Mutations in a minibinder against the copper-sensing repressor CsoR

The binder covered a largely helical surface of CsoR, a copper-sensing transcriptional repressor from Planctomycetota. This surface combined a strip of aliphatic and aromatic side chains with several charged residues and a short polar loop.

Target sequence: MRRQAIRTIATFSTTTAGGTHGVLQPMHSDDERKKLLNRLRRVTGQVDAVARMVEEDAECVDIVMQISAATGALSKVAQLLLTEHVKQCLHDAADNSNAADREAMLQDLIKLFEKYAQTK

Starting binder, 70 residues: SIDRIVDGFGPDPASNLARVVVMLGRFGVIDEDDADSIYEILQKARASKDPEEQRRYVKEAVRALMRALQ

The two are predicted to dock like this:
């Protein structure tokens, strides 16, 4: 599997010379990014444990419980990402004097949640 | 400012914000008790016939949402 989606998010934070705009701000501080990555590494270890349990013919109930734990941990990562995104959107809307920009930011937020609800 | 946030939700901010608040509660971004409380404020705004009262309720709901996100 390719990891380009994560790198692409990080690389959108490039600086544009000449004072022009169009540069995406970082989604997270370095500290917040590190915490998210640590949570994801833990989830990876949990999935690896599930794979080993399957290889070893562990009890079905034990495998399913381990999957449930991994699913919960991954869902927590998504929840943290959504929480920070909502906070940033509201903060940016509160500080942005351009009415069209404010409306676009908040309409994009509405569309994000509608789309995310469809994938659950 | 809160006024800027309210204006960003368009001509019917109570309805648009109510949709967002329900989703925030469902996804665990805010707890369900906060989502329910904010939703009730927005329903008061939608029931009001006075545009100034409607806006006051919407602003109250935005303040409550910002507190719940902390």
């Amino acid at each position: 599997m390719r990891r380009q989606a994560i790198r692409t998010i990080a690389t959108f934070s490039t600086t544009t010379a000449g004072g022009t705009h169009g540069v995406l701000q970082p989604m997270h501080s370095d500290d917040e990014r590190k915490k998210l990555l640590n949570r994801l590494r833990r989830v990876t270890g949990q999935v690896d444990a599930v794979a080993r349990m399957v290889e070893e013919d562990a009890e079905c109930v034990d495998i399913v419980m381990q999957i449930s734990a991994a699913t919960g941990a991954l869902s927590k990562v998504a929840q943290l990402l959504l929480t920070e995104h909502v906070k940033q959107c509201l903060h940016d809307a509160a500080d942005n004097s351009n009415a069209a920009d404010r409306e676009a930011m908040l309409q994009d937020l509405i569309k994000l949640f509608e789309k995310y609800a469809q994938t659950k | 400012s809160i006024d800027r946030i309210v204006d960003g939700f368009g001509p019917d901010p109570a309805s648009n914000l109510a949709r967002v608040v329900v989703m925030l509660g469902r996804f665990g971004v805010i707890d369900e008790d906060d989502a329910d409380s904010i939703y009730e404020i927005l329903q008061k705004a939608r029931a009001s016939k006075d545009p100034e009262e409607q806006r006051r309720y919407v602003k109250e709901a935005v303040r409550a949402l910002m507190r719940a996100l902390q």

All structures and mutation effects described here were predicted by computer, and none was measured. Each mutant was built from and compared with the template, meaning the best design up to that point.

The double mutant R4D, R19N gave a predicted loss of binding. In the template, Arg4 on binder helix 1 hydrogen-bonded to the backbone of target Ala94 and Asp95, while Arg19 on helix 2 formed a salt bridge with target Glu114. The mutant could not be placed reliably. Its shorter side chains probably could not keep those interactions, but the two effects were not separated.

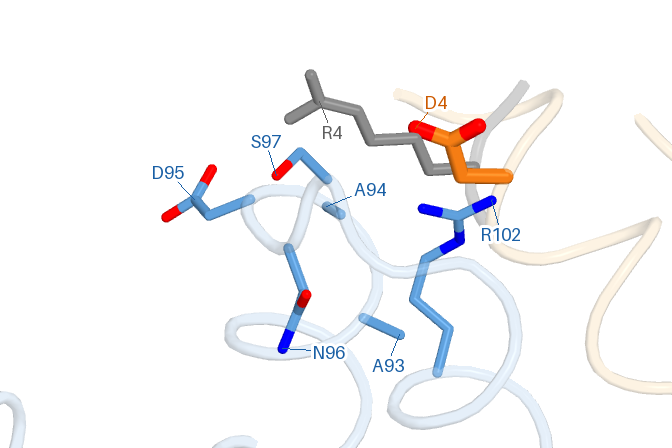
R4D beside target Ala94, Asp95 and Arg102, with the old side chain in gray, the new one in orange and target residues in blue. Throughout, dashed lines are the polar contacts of just the one model drawn; some don't hold up in repeat predictions, and the text doesn't count them.

With R4K and L24M, predicted affinity increased, and this mutant became the template. Lys4 gave up the hydrogen bonds to target Ala94 and Asp95 but avoided the close approach of like charges with target Arg102. On helix 2, Met24 lay against target Val86 and Phe113, as leucine had. Binder Val29 also reached Phe113, and binder Met23 shifted from target Ala117 to Glu114. Either reduced repulsion or a better hydrophobic fit could have been responsible.

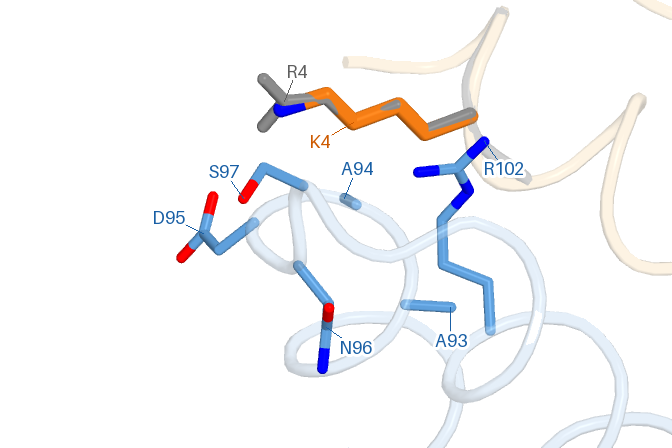
R4K with target Ala94, Asn96 and Arg102.

Computed binding went down with F27Y. Phe27, on binder helix 2, had rested against target Phe113, Tyr116, Ala117 and Lys120. Tyrosine kept all of these but Phe113, suggesting that accommodating its hydroxyl drew the ring away from a useful aromatic partner.

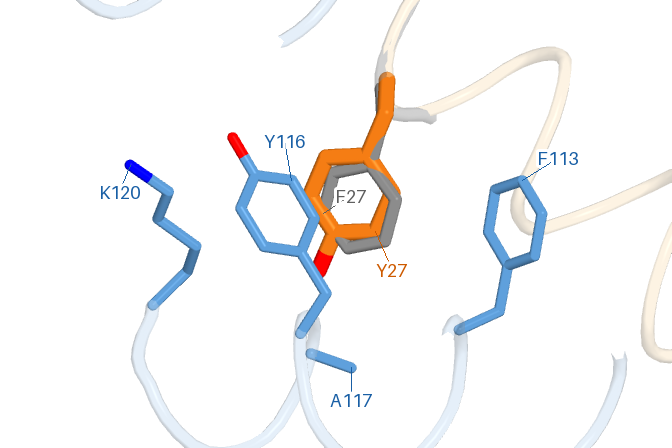
F27Y among target Phe113, Tyr116, Ala117 and Lys120.

F9Y caused a large predicted loss. The phenylalanine on binder helix 1 had covered target Leu106 and Ile110, and with tyrosine there was no dependable model of the complex. Those aliphatic side chains offer a hydroxyl no hydrogen-bonding partner, so burying one there was probably costly.

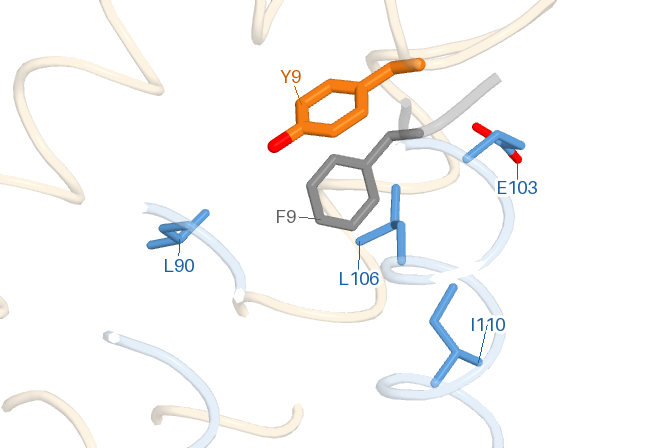
F9Y near target Leu90, Leu106 and Ile110.

Combining F27Y with L69V lowered predicted affinity sharply. Tyr27 again lost target Phe113. On binder helix 4, Leu69 had touched target Val86 and Lys87, whereas the shorter valine reached only Lys87. Since F27Y alone had cost less, the valine appeared to add to the damage, perhaps by loosening the packing around Val86.

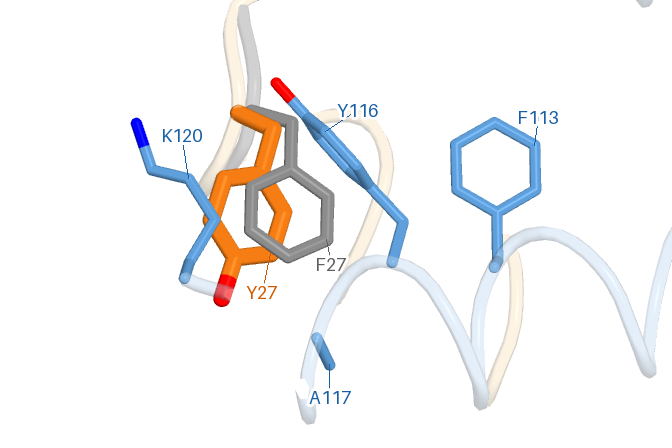
F27Y in the double mutant, with target Phe113, Tyr116, Ala117 and Lys120.

K4R with M23L produced a predicted gain, and both were carried forward. The restored Arg4 regained its hydrogen bond to the backbone of target Ala94 and its contact with Ser97, although it again lay near the positive charge of target Arg102. Leu23 on helix 2 kept methionine's partners, target Phe113 and Glu114, and may have held them with less flexibility. Neither mutation was tested alone, but the new template differed from the start only by Leu23 and Met24, so that pair was favorable.

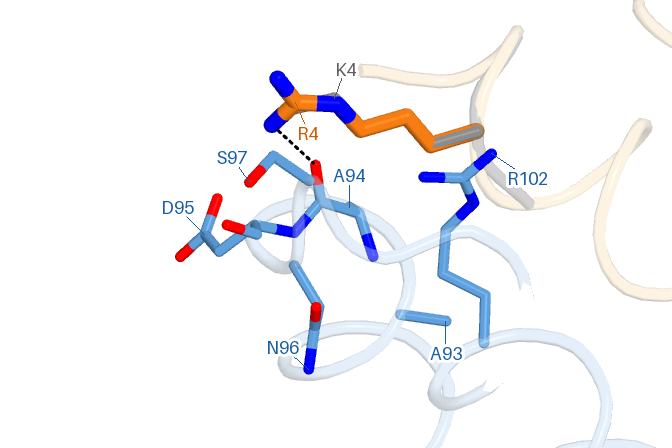
K4R beside target Ala94, Ser97 and Arg102.

Computed binding fell steeply for D7I plus F9Y, both in helix 1. Binder Asp7 had only grazed target Arg102, while Phe9 sat on target Leu106 and Ile110. The mutant's position on the target was uncertain. The earlier F9Y result suggested that tyrosine could account for the loss, leaving the effect of Ile7 unknown.

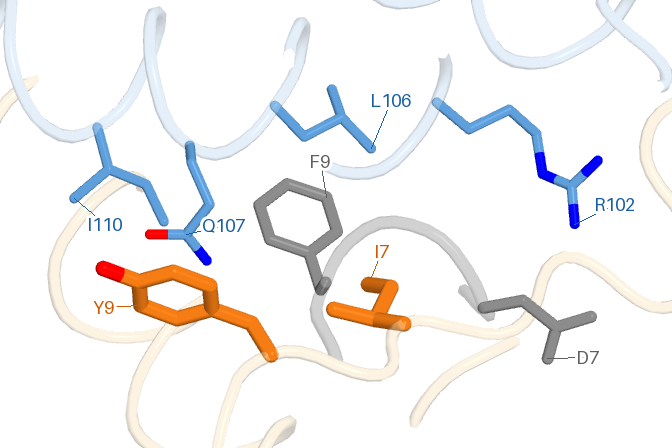
F9Y and D7I laid onto the earlier design's pose, with target Arg102, Leu106, Gln107 and Ile110.

G8M brought a large decrease in predicted affinity. Gly8, in binder helix 1, had made only glancing contact with target Arg102, Glu103 and Leu106. Methionine pressed against target Ala93, Arg102, Met105 and Leu106, and binder Met66 picked up target Leu90. However, binder Ile5 lost Ala93, and binder Phe9 and Asn16 both lost target Ile110. The added bulk seemed to wedge the binder away from its existing partners.

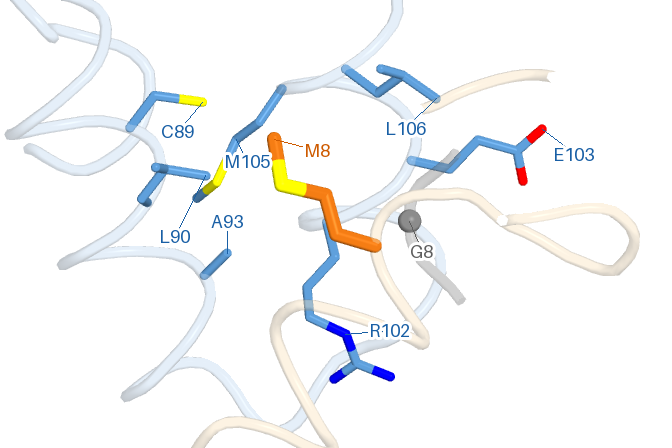
G8M among target Ala93, Arg102, Met105 and Leu106.

The pair R4Y and I5W gave a large predicted loss. Next to Arg4 and its backbone hydrogen bond, binder Ile5 had fitted against target Leu90, Ala93 and Ala94. No trustworthy arrangement emerged for the mutant. Two aromatic rings may have crowded this end of helix 1, though neither could be blamed individually.

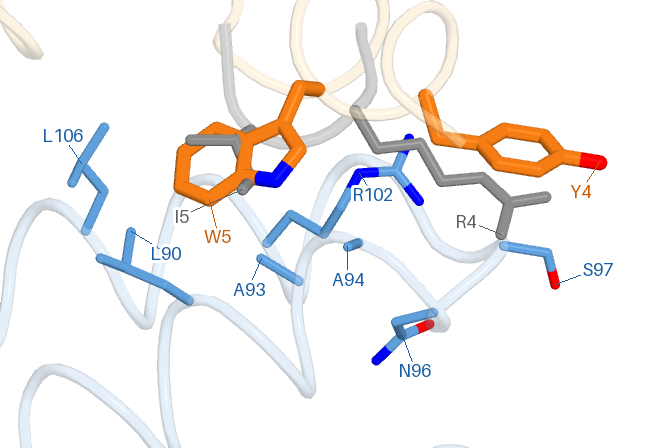
R4Y and I5W with target Leu90, Ala93, Ala94 and Arg102.

With G8V, computed binding dropped a long way. Valine put a branched side chain where glycine had just brushed target Arg102, Glu103 and Leu106, and the binder no longer docked convincingly. Together with G8M, this suggested that helix 1 ran too close to the target to accept bulk here.

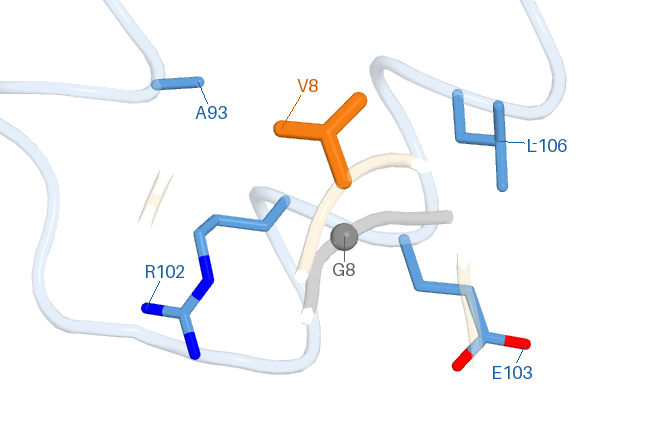
G8V facing target Ala93, Arg102, Glu103 and Leu106.

Predicted affinity decreased greatly with F9M and V29M. Phe9 had supplied a flat ring to target Leu106 and Ile110, and Val29, in the loop after binder helix 2, had nestled against target Leu82, Thr83 and Phe113. The new contacts could not be established. Both positions stayed hydrophobic, so shape probably mattered at one or both.

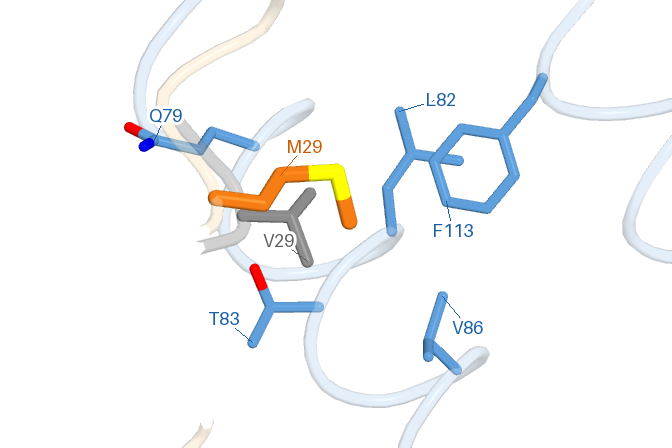
V29M near target Leu82, Thr83 and Phe113.

V20L raised computed binding and was kept in the template. Val20, on binder helix 2, had touched target Ile110 and Phe113. Leucine retained both and extended to Leu109. Its extra carbon plausibly filled spare room in the hydrophobic center of the interface.

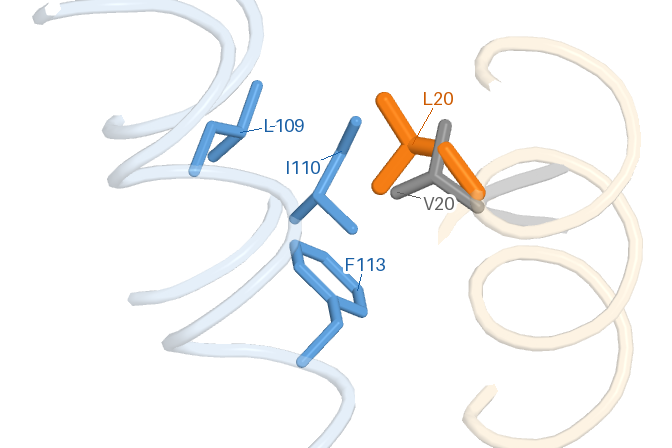
V20L against target Leu109, Ile110 and Phe113.

L20V together with Q54R led to a large predicted loss. Returning to valine removed the contact with target Leu109, undoing the preceding gain. Position 54, on binder helix 4, had no lasting contact with the target as either glutamine or arginine. The contacts did not explain why the loss was so large.

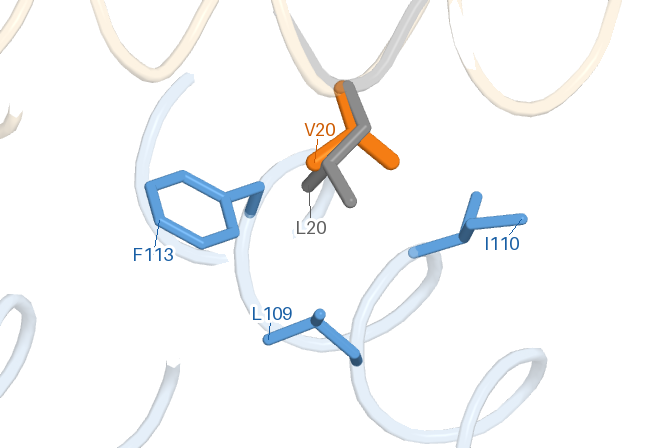
L20V with target Leu109, Ile110 and Phe113.

For D7E with L20F, predicted affinity went down. The longer Glu7 formed a salt bridge with target Arg102, and Phe20 added target Val86 to leucine's partners, but binder Asn16 lost target Ile110. The ring may have been too bulky for the site, although its effect was not isolated from that of Glu7.

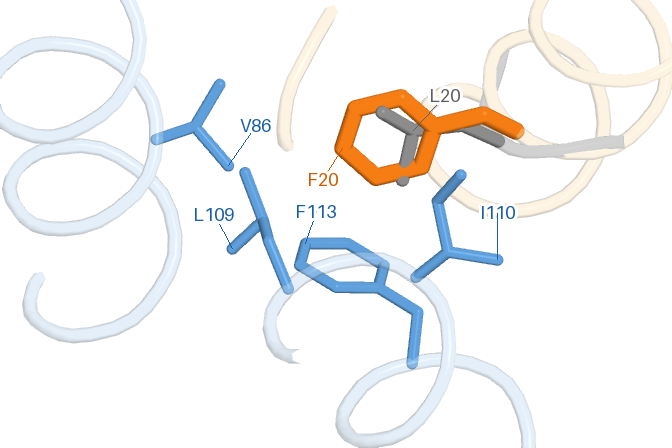
L20F among target Val86, Leu109, Ile110 and Phe113.

R19E and M24Y sent computed binding sharply down. Arg19 had paired with target Glu114, and Met24 had lain against target Val86 and Phe113. The modelled complex was too uncertain to interpret. Repulsion between the two glutamates and a rigid, polar-tipped ring in a hydrophobic site were both plausible causes.

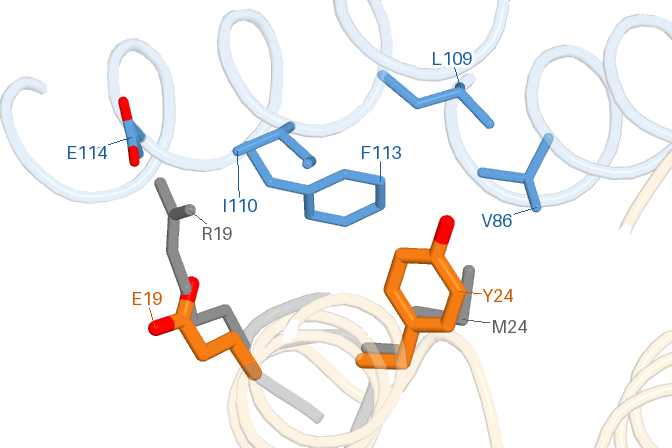
M24Y and R19E with target Val86, Phe113 and Glu114.

M24I with F27L resulted in a predicted loss. Both new side chains still touched target Phe113, and Leu27 kept Tyr116, but Ile24 lost target Val86 and Leu27 lost target Ala117. The shorter pair apparently covered less of the hydrophobic surface, with the share of each unresolved.

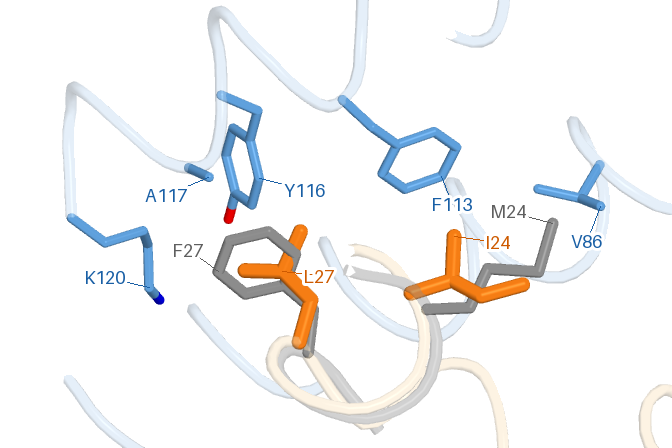
F27L and M24I beside target Val86, Phe113, Tyr116 and Ala117.

The best design overall carried V20L, M23L and L24M, all on helix 2. It showed a large predicted gain over the start, and its interface was modelled with confidence.

Final binder: SIDRIVDGFGPDPASNLARLVVLMGRFGVIDEDDADSIYEILQKARASKDPEEQRRYVKEAVRALMRALQ

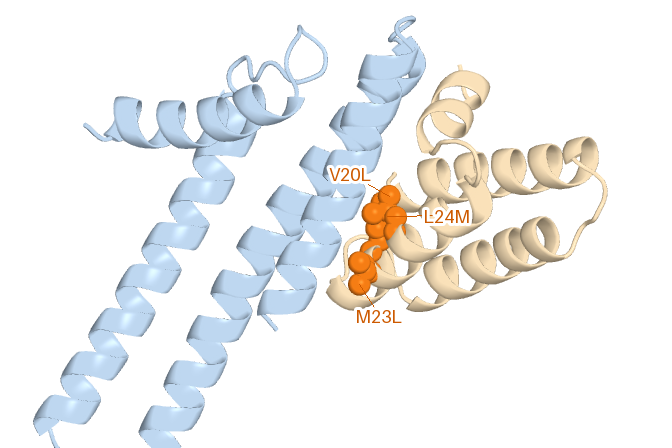
The final complex, with the target in pale blue, the binder in pale orange and the side chains changed by V20L, M23L and L24M as orange spheres.

The predictions favored a binder whose helix 2 fitted closely around target Phe113. Leucine at binder position 20 reached target Leu109, the combination of Leu23 and Met24 flanked Phe113, and phenylalanine at 27 touched both Phe113 and Tyr116. Elsewhere, the favored design kept Phe9 over target Leu106 and Ile110, glycine at 8, and aliphatic side chains at 5, 29, 65 and 69 along the target helix from Leu82 to Ala94. Arginines at 4 and 19 supplied polar contacts to the backbone of target Ala94 and to Glu114, respectively.

The clearest things to avoid, by these predictions, were a hydroxyl on the ring at 9 or 27 and added bulk at 8. Evidence from double mutants, and therefore less certain, also argued against acidic residues at 4 or 19, aromatic rings at 4, 5, 20 or 24, methionine at 9 or 29, and shorter side chains at 24, 27 or 69.